# Reshaping a helical minibinder against PaaX

The target is PaaX, the bacterial negative regulatory protein of the phenylacetic acid degradation operon. The surface that the binder covers is built from largely nonpolar strands, edged by loops and helices that carry charged side chains. A 66-residue minibinder lies across it, mainly using its second and third helices.

Target sequence: MKKRKKHLHQGSYTSDLLVEIGDYLVDMCEGFEYPRIAGYHGVGAVQEFKYAKALSEKRDALYRLKRSKFIETNKIADKMMDRITNKGLEEYLYQKVMRADLLSEGKFCLVIFDIPEDRRDIRGEIRRFLSCAAFIPIQKSVWASPFDAAEELSKFFKFNGRRKWIRIFTADES

Starting binder: MLTPERVREIMDENIDAYREVFDREGPLALLNKMRRLMSEDPSPEAKRAYREAYADFFEEMAERAR

This is the structural model for those sequences.
Amino acid sequence: MKKRKKHLHQGSYTSDLLVEIGDYLVDMCEGFEYPRIAGYHGVGAVQEFKYAKALSEKRDALYRLKRSKFIETNKIADKMMDRITNKGLEEYLYQKVMRADLLSEGKFCLVIFDIPEDRRDIRGEIRRFLSCAAFIPIQKSVWASPFDAAEELSKFFKFNGRRKWIRIFTADES
Amino acid sequence: MLTPERVREIMDENIDAYREVFDREGPLALLNKMRRLMSEDPSPEAKRAYREAYADFFEEMAERAR
């Protein structure tokens, strides 16, 4: 059995909080720019989330993010500050892909991948991820989904270094 | 309103029909059928429930295409 990454349950408050933190960071940095986002220490101080809950629920969700190592606490100038980790950023992008809305009638998101023969581990990883994201194979190494996921997929595969092997399109069926 | 439990029931009730559409009409026809079903309840909760319930089916389809 292949080792599987644990993902936050879709629709959980914990996943919502991570997405809100990530969206906030992207907005503050005027786009997804890894070096700027990785350098920001202050995510634990964000007080006004769109899906605000009782303070105890928010505190519990932050604790779960830290326990899963999506958020980490560092000592900066004698203060304890929270930042999003690389694992947290990858999970944020994963959750953004899984939250894509449906494309309009007649449109599909297409993914085409061409993985070196000696990297079957990466091909398996991509196939499992695409299955979780509601893609099915239409040809060998050509997968399609009815979800509007192209932009978020591009960010996800760029972040994990797979983008060079993957072509992504939103296509109309003629 | 569709619950995750109800979505899984619908999936289980229709799984053989989905396999037949995939085999007989092809994968795009299956995706169009699924899009139509998901469009009946446009709520984000229903879409997440459909995506989650279909993940195992999608993995099955990927294994059959090997």

None of these binders has been made or assayed, so all structures and effects on binding are predictions. Each design adds mutations to the parent, the best binder so far. Mutations always refer to the binder.

## The helices over the target's strands

The first design combines L31G, R35Q and A65D. In helix 2, L31 rests against the target's F108, I136 and A144 to P146, while R35 touches target L102, F108 and P146 and hydrogen-bonds to the backbone of target K107. In helix 3, A65 meets target P137. Predicted affinity is lower, and no reliable bound pose emerges. Glycine removes a nonpolar side chain and tends to loosen helices, a plausible cause, though any of the three could contribute.

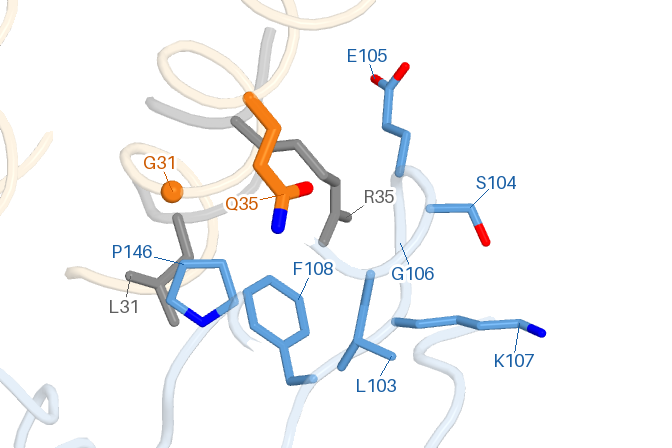
R35Q and L31G near target K107, F108 and P146, with old side chains gray, new ones orange and target residues blue. These views use one predicted model apiece and draw its polar contacts as dashes; the text counts only contacts that most of the models share.

L31R, F58M and E59A come next. Besides L31, they replace F58, which lies against target S131, A134 and I136, and E59, which forms a salt bridge with target R4. The combination is predicted to be very damaging, and its placement is again uncertain. Burying arginine's charge among nonpolar residues is probably costly, but that mutation is not tested alone.

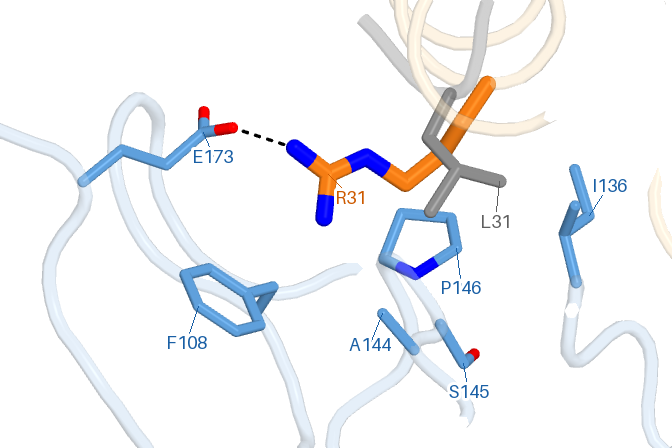
L31R beside target F108, I136 and P146.

L31I, F58I and A65N revisit the leucine on the target's strands, the phenylalanine by target I136 and the alanine by target P137. This design is predicted to bind more tightly and becomes the parent. I31 keeps the leucine's partners except target S145, I58 holds target S131 and I136, and N65 has no lasting contact. Binder K47 loses its salt bridge to target D101. The compact isoleucines may seat the helices better, although the credit belongs to the set.

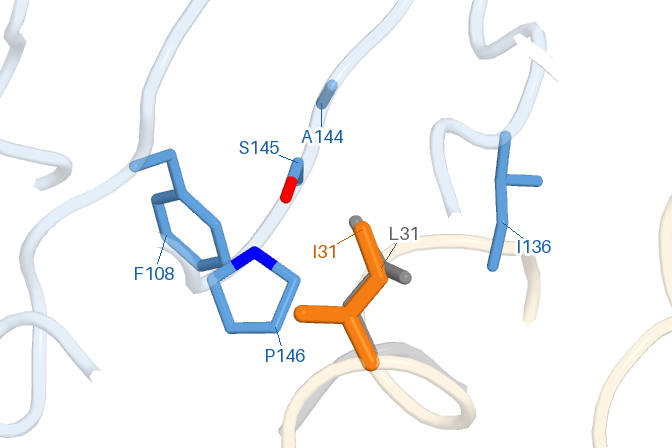
L31I among target F108, I136, A144 and P146.

E59K and E63Q remove two acids from helix 3. E59 pairs with target R4 and touches target S131, whereas E63 has no regular partner. The pair is predicted to be tolerated, and the parent stays. K59 lies against target S131 and C132 without the salt bridge, suggesting that this ion pair is dispensable.

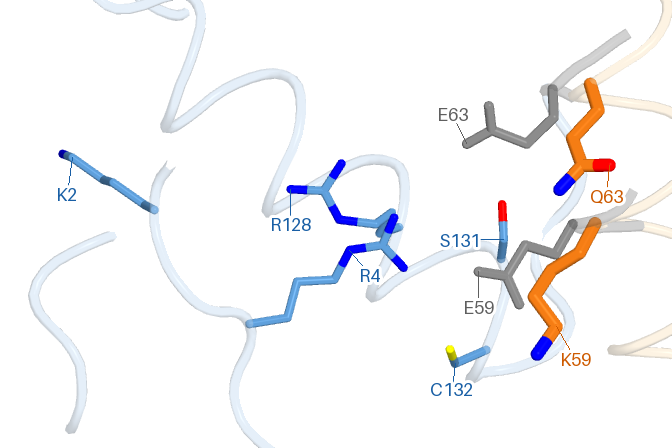
E59K and E63Q with target R4, S131 and C132.

I31E, on its own, replaces the isoleucine that sits against target F108, I136, A144 and P146. Predicted affinity is much lower, and the complex cannot be modelled with confidence. A carboxylate here would probably give up its water without finding a compensating charge, which argues for a nonpolar side chain.

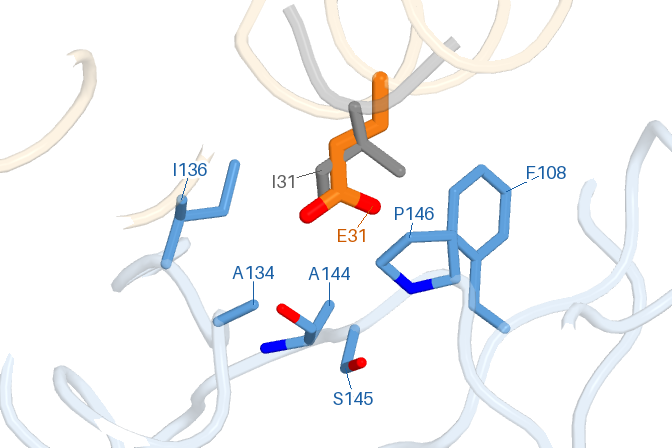
I31E facing target F108, I136 and A144.

## The flanks of the central patch

F22Y and K47L act on opposite sides of the interface. F22, in helix 1, touches target I136, and K47, in helix 3, now has no stable contact. Together they are predicted to be advantageous, and both are carried forward. Y22 keeps target I136 and adds a hydrogen bond to the backbone of target P137, while L47 settles against target L102 and F147. Either could explain the gain, since tyrosine adds a hydroxyl without sacrificing the ring and leucine suits its nonpolar neighbors.

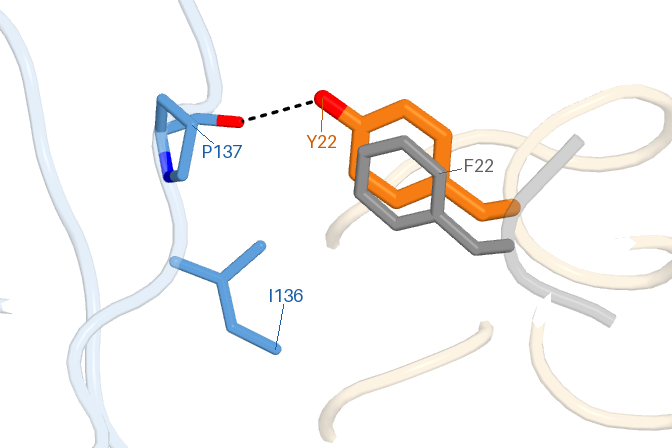
F22Y next to target I136 and P137.

The following design carries Y22F, L28E and R48E. Y22 supplies that new hydrogen bond, L28 covers target F108 and I138, and R48 touches target Q10 and G11, close to the like charge of target R99. It is predicted to bind more weakly. The binder shifts, the bond from position 22 disappears, and E28 puts a charge against the leucine's nonpolar partners. These likely costs seem to outweigh a hydrogen bond from E48 to the backbone of target Q10.

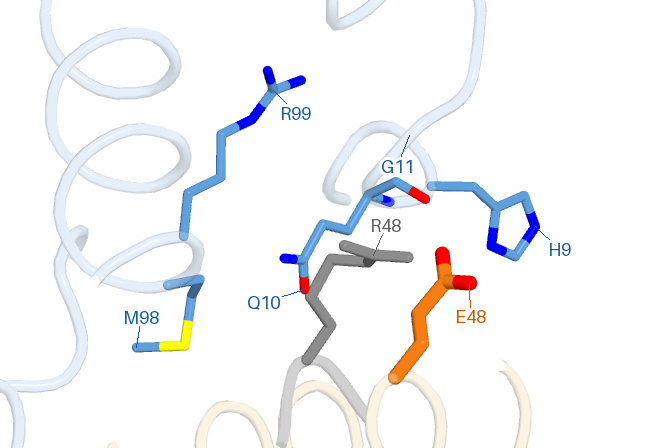
R48E near target Q10, G11 and R99.

I31L and R48Q restore the original leucine over the target's strands and replace the arginine beside target Q10, G11 and R99. Predicted affinity is essentially unchanged, so neither is kept. L31 regains target S145, and Q48 hydrogen-bonds to the backbone of target Q10, while binder L28 loses target F108 and binder I58 loses target I136. Position 31 apparently accepts either aliphatic isomer.

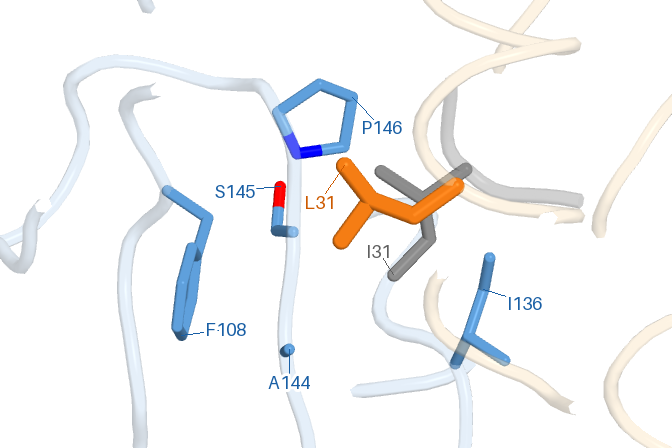
I31L against target F108, I136 and S145.

P27A changes a proline near the start of helix 2 that touches target I138. It is expected to hurt considerably. A27 still reaches I138, though binder I31 loses target F108. The contacts hardly explain so large an effect; proline's rigid ring may help position the helix.

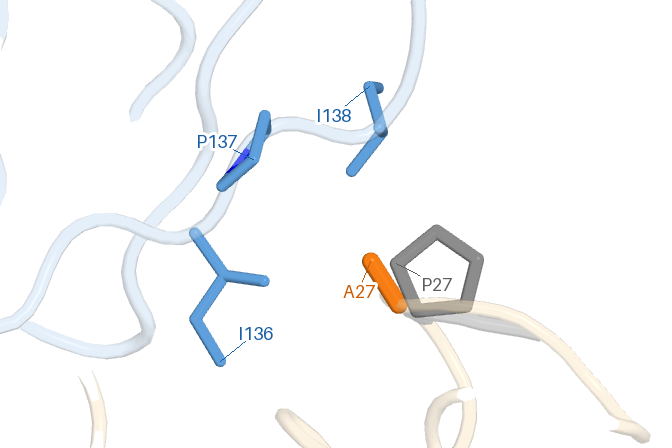
P27A beside target I136, P137 and I138.

## Helix 3 and the polar rim

R35D, R51Q and E59T alter three charged residues. R35 touches target E105 and P146 and bonds to the backbone of target K107. R51 bonds to the backbones of target M98 and A100 and lies against target F147, while E59 only grazes target R128 and S131. Predicted affinity falls sharply. The binder moves, D35 touches only target L102, Q51 keeps the bond to M98 but not A100, and T59 makes no lasting contact. Shorter side chains probably cannot reach the same backbone groups, though the blame cannot be divided.

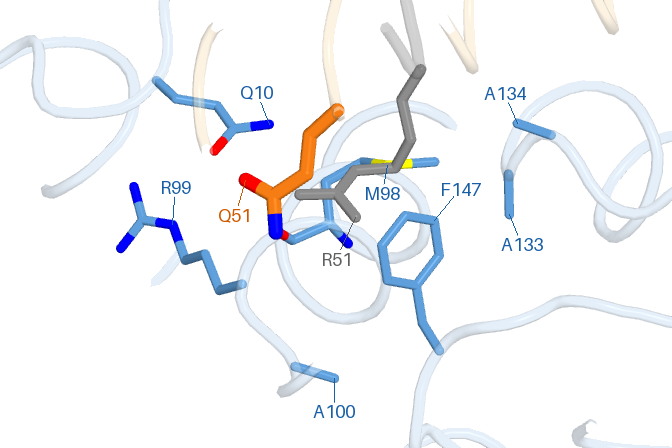
R51Q with target M98, A100 and F147.

Y54S shrinks a helix 3 tyrosine that has no consistent contact in this parent. The mutation is expected to help, and it joins the parent. S54 does not touch the target either, but binder N32, R51 and E59 gain contacts with target F108, A133 and S131, respectively. The effect looks indirect: removing the ring may let its neighbors settle closer.

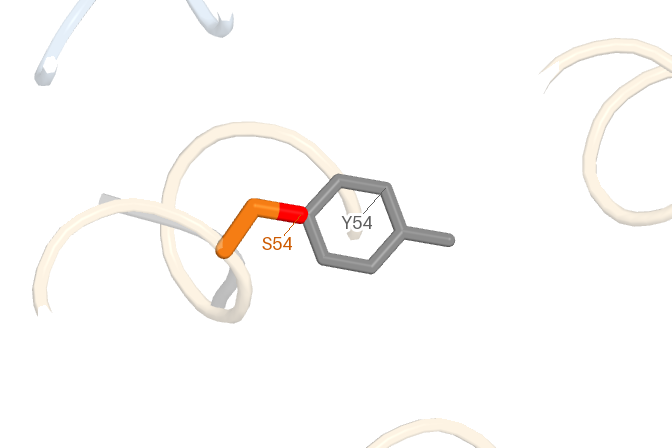
Y54S, with no target residue close enough to be drawn.

R66A removes the binder's terminal arginine, which sits near the like-charged R127 of the target. The change is predicted to be neutral and is not retained. A66 merely brushes target R127 and K140. Any repulsion was probably weak, as it often is at an exposed chain end.

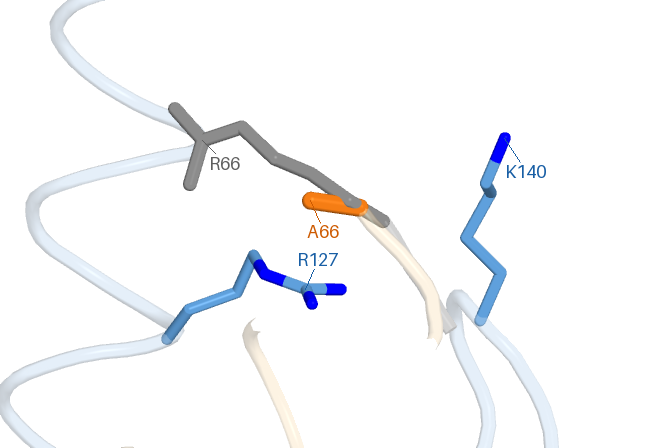
R66A near target R127 and K140.

## The start of helix 2 and the outer contacts

P27A is now paired with R48Q, replacing the proline on target I138 and the arginine on target G11. This design is predicted to bind far more weakly. A27 only skims target I136 to I138, and Q48 moves to target Q10. Binder Y22 loses target I136 and its backbone hydrogen bond, sliding toward target Q139 and K140. Because R48Q was tolerated earlier, the proline's loss is the likelier cause.

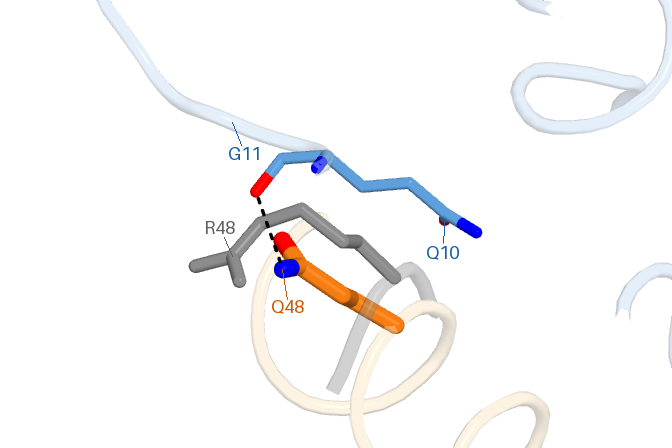
R48Q by target Q10 and G11.

S39A, R48Q and R66A all lie at the margins: S39 grazes target L102, R48 touches target G11, and R66 is near target R127. Predicted affinity holds level, and the parent remains. A39 and A66 make only glancing contacts, Q48 meets target Q10, and binder E59 gains a salt bridge with target R128. These outer positions appear to contribute little.

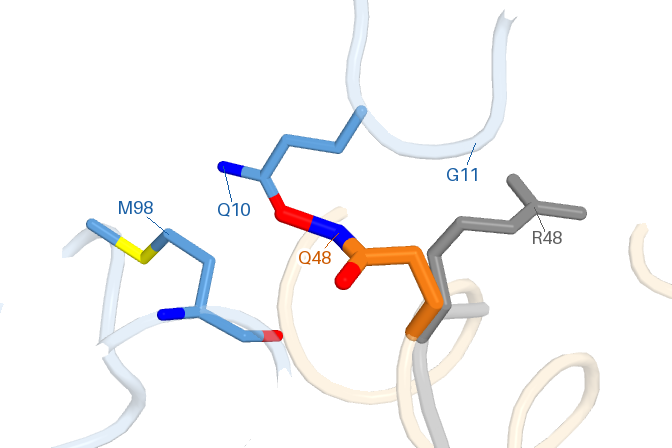
R48Q with target Q10, G11 and M98.

Another design combines P27A, K33E and R48Q. P27 and R48 touch target I138 and G11 as before, and K33, in helix 2, has no steady partner. The trio is predicted to be tolerated, without displacing the parent. A27 contacts target I136 and I138, Q48 contacts target Q10, and E33 stays free. Binder Y50 gains target A134, P146 and F147, while binder R35 loses its backbone bond. This rearrangement may offset the missing proline, but the contacts do not show how K33E would bring it about.

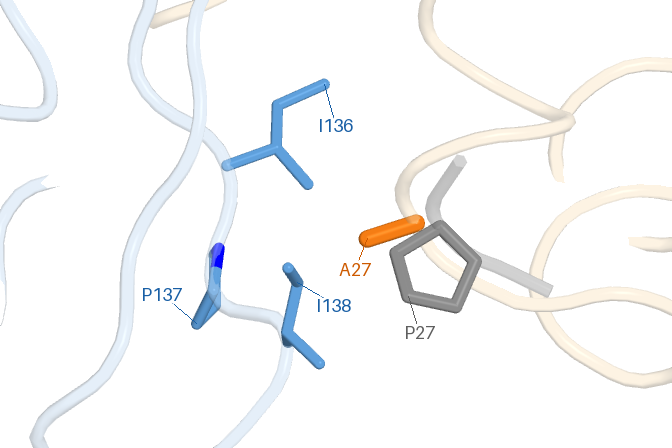
P27A alongside target I136 and I138.

P27A is then tried alone in the current parent, again removing the ring that rests on target I138. It is predicted to be strongly damaging. A27 makes only faint contact, and binder Y22 again loses target I136 and its hydrogen bond to target P137. Proline seems to organize this corner, although the previous design shows that the need depends on context.

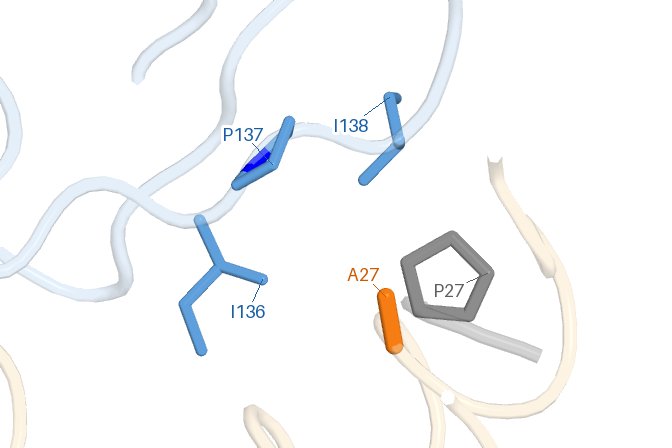
P27A opposite target I136, P137 and I138.

## The end of helix 3 and the central patch

M61L and R66A replace the methionine on target P137 and the arginine near target R127. The model predicts no appreciable change in affinity, and neither is adopted. L61 keeps P137 and A66 grazes target R127 and K140, while a few helix 2 contacts lapse. Leucine appears to be an adequate nonpolar substitute.

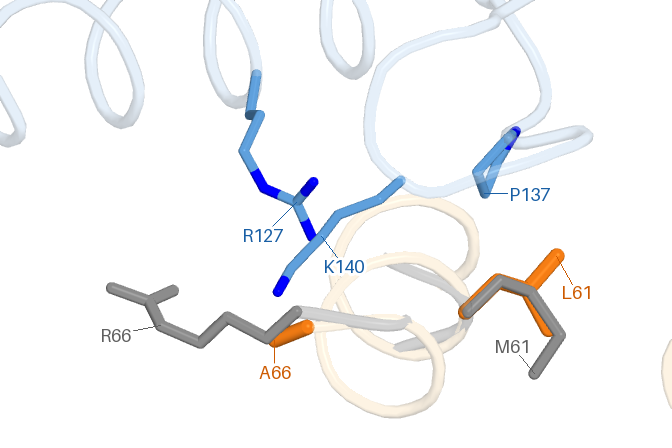
R66A and M61L with target R127, P137 and K140.

I31F, I58Q and E59Q change both helices. I31 sits on target F108, I136, A144 and P146, I58 spans target S131 and A134 to I136, and E59 touches target S131. The set is expected to hurt badly. F31 keeps the isoleucine's partners and adds target S145, Q58 bonds to the backbone of target F135, and Q59 loses contact. Binder Y22 loses target I136 and its hydrogen bond, and binder L28 loses target F108. A bulky ring at 31 or a polar group at 58 may disturb the fit, despite the new interactions.

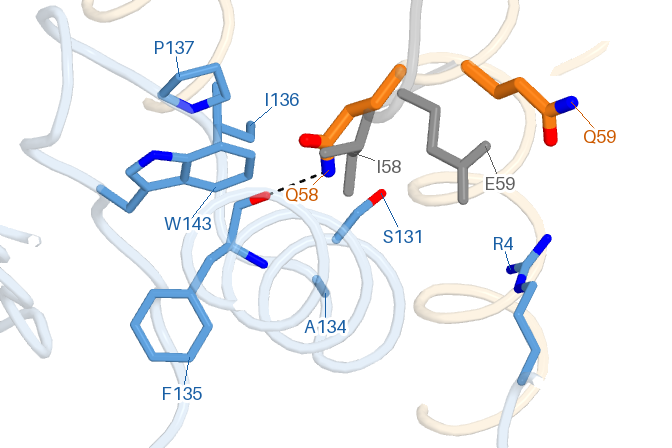
I58Q and E59Q near target S131, F135 and I136.

## What PaaX asks of a binder

The best design is the parent established by Y54S, which also carries F22Y, L31I, K47L, F58I and A65N. Its interface is modelled with confidence, and its predicted affinity is much higher than that of the starting binder.

Final binder: MLTPERVREIMDENIDAYREVYDREGPLALINKMRRLMSEDPSPEALRAYREASADFIEEMAERNR

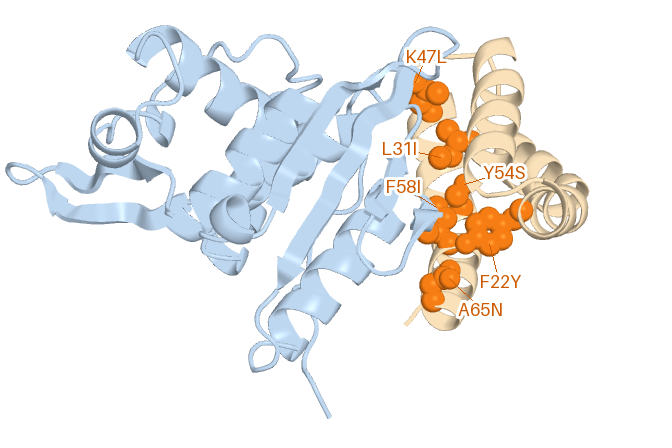
The final complex, with the target pale blue, the binder pale orange and side chains that differ from the start as orange spheres.

The predictions favor nonpolar coverage of the target's F108, I136, I138 and P146, with isoleucine or leucine at binder position 31, leucine at 28 and isoleucine at 58. On one flank they favor proline at 27 and tyrosine at 22, which bonds to the backbone of target P137. On the other they favor leucine at 47, against target L102 and F147. Arginines at 35 and 51 reach the target's backbone and appear worth keeping, though neither was changed alone. At 54, serine is preferred to tyrosine.

Binder positions 39, 48, 59, 63 and 66 look permissive, and adjusting their charges brings no predicted gain. The clearest things to avoid are an acid at 31 and, in most settings, alanine at 27. Evidence from combined mutations also cautions against glycine, arginine or phenylalanine at 31, a charge at 28 and a polar side chain at 58.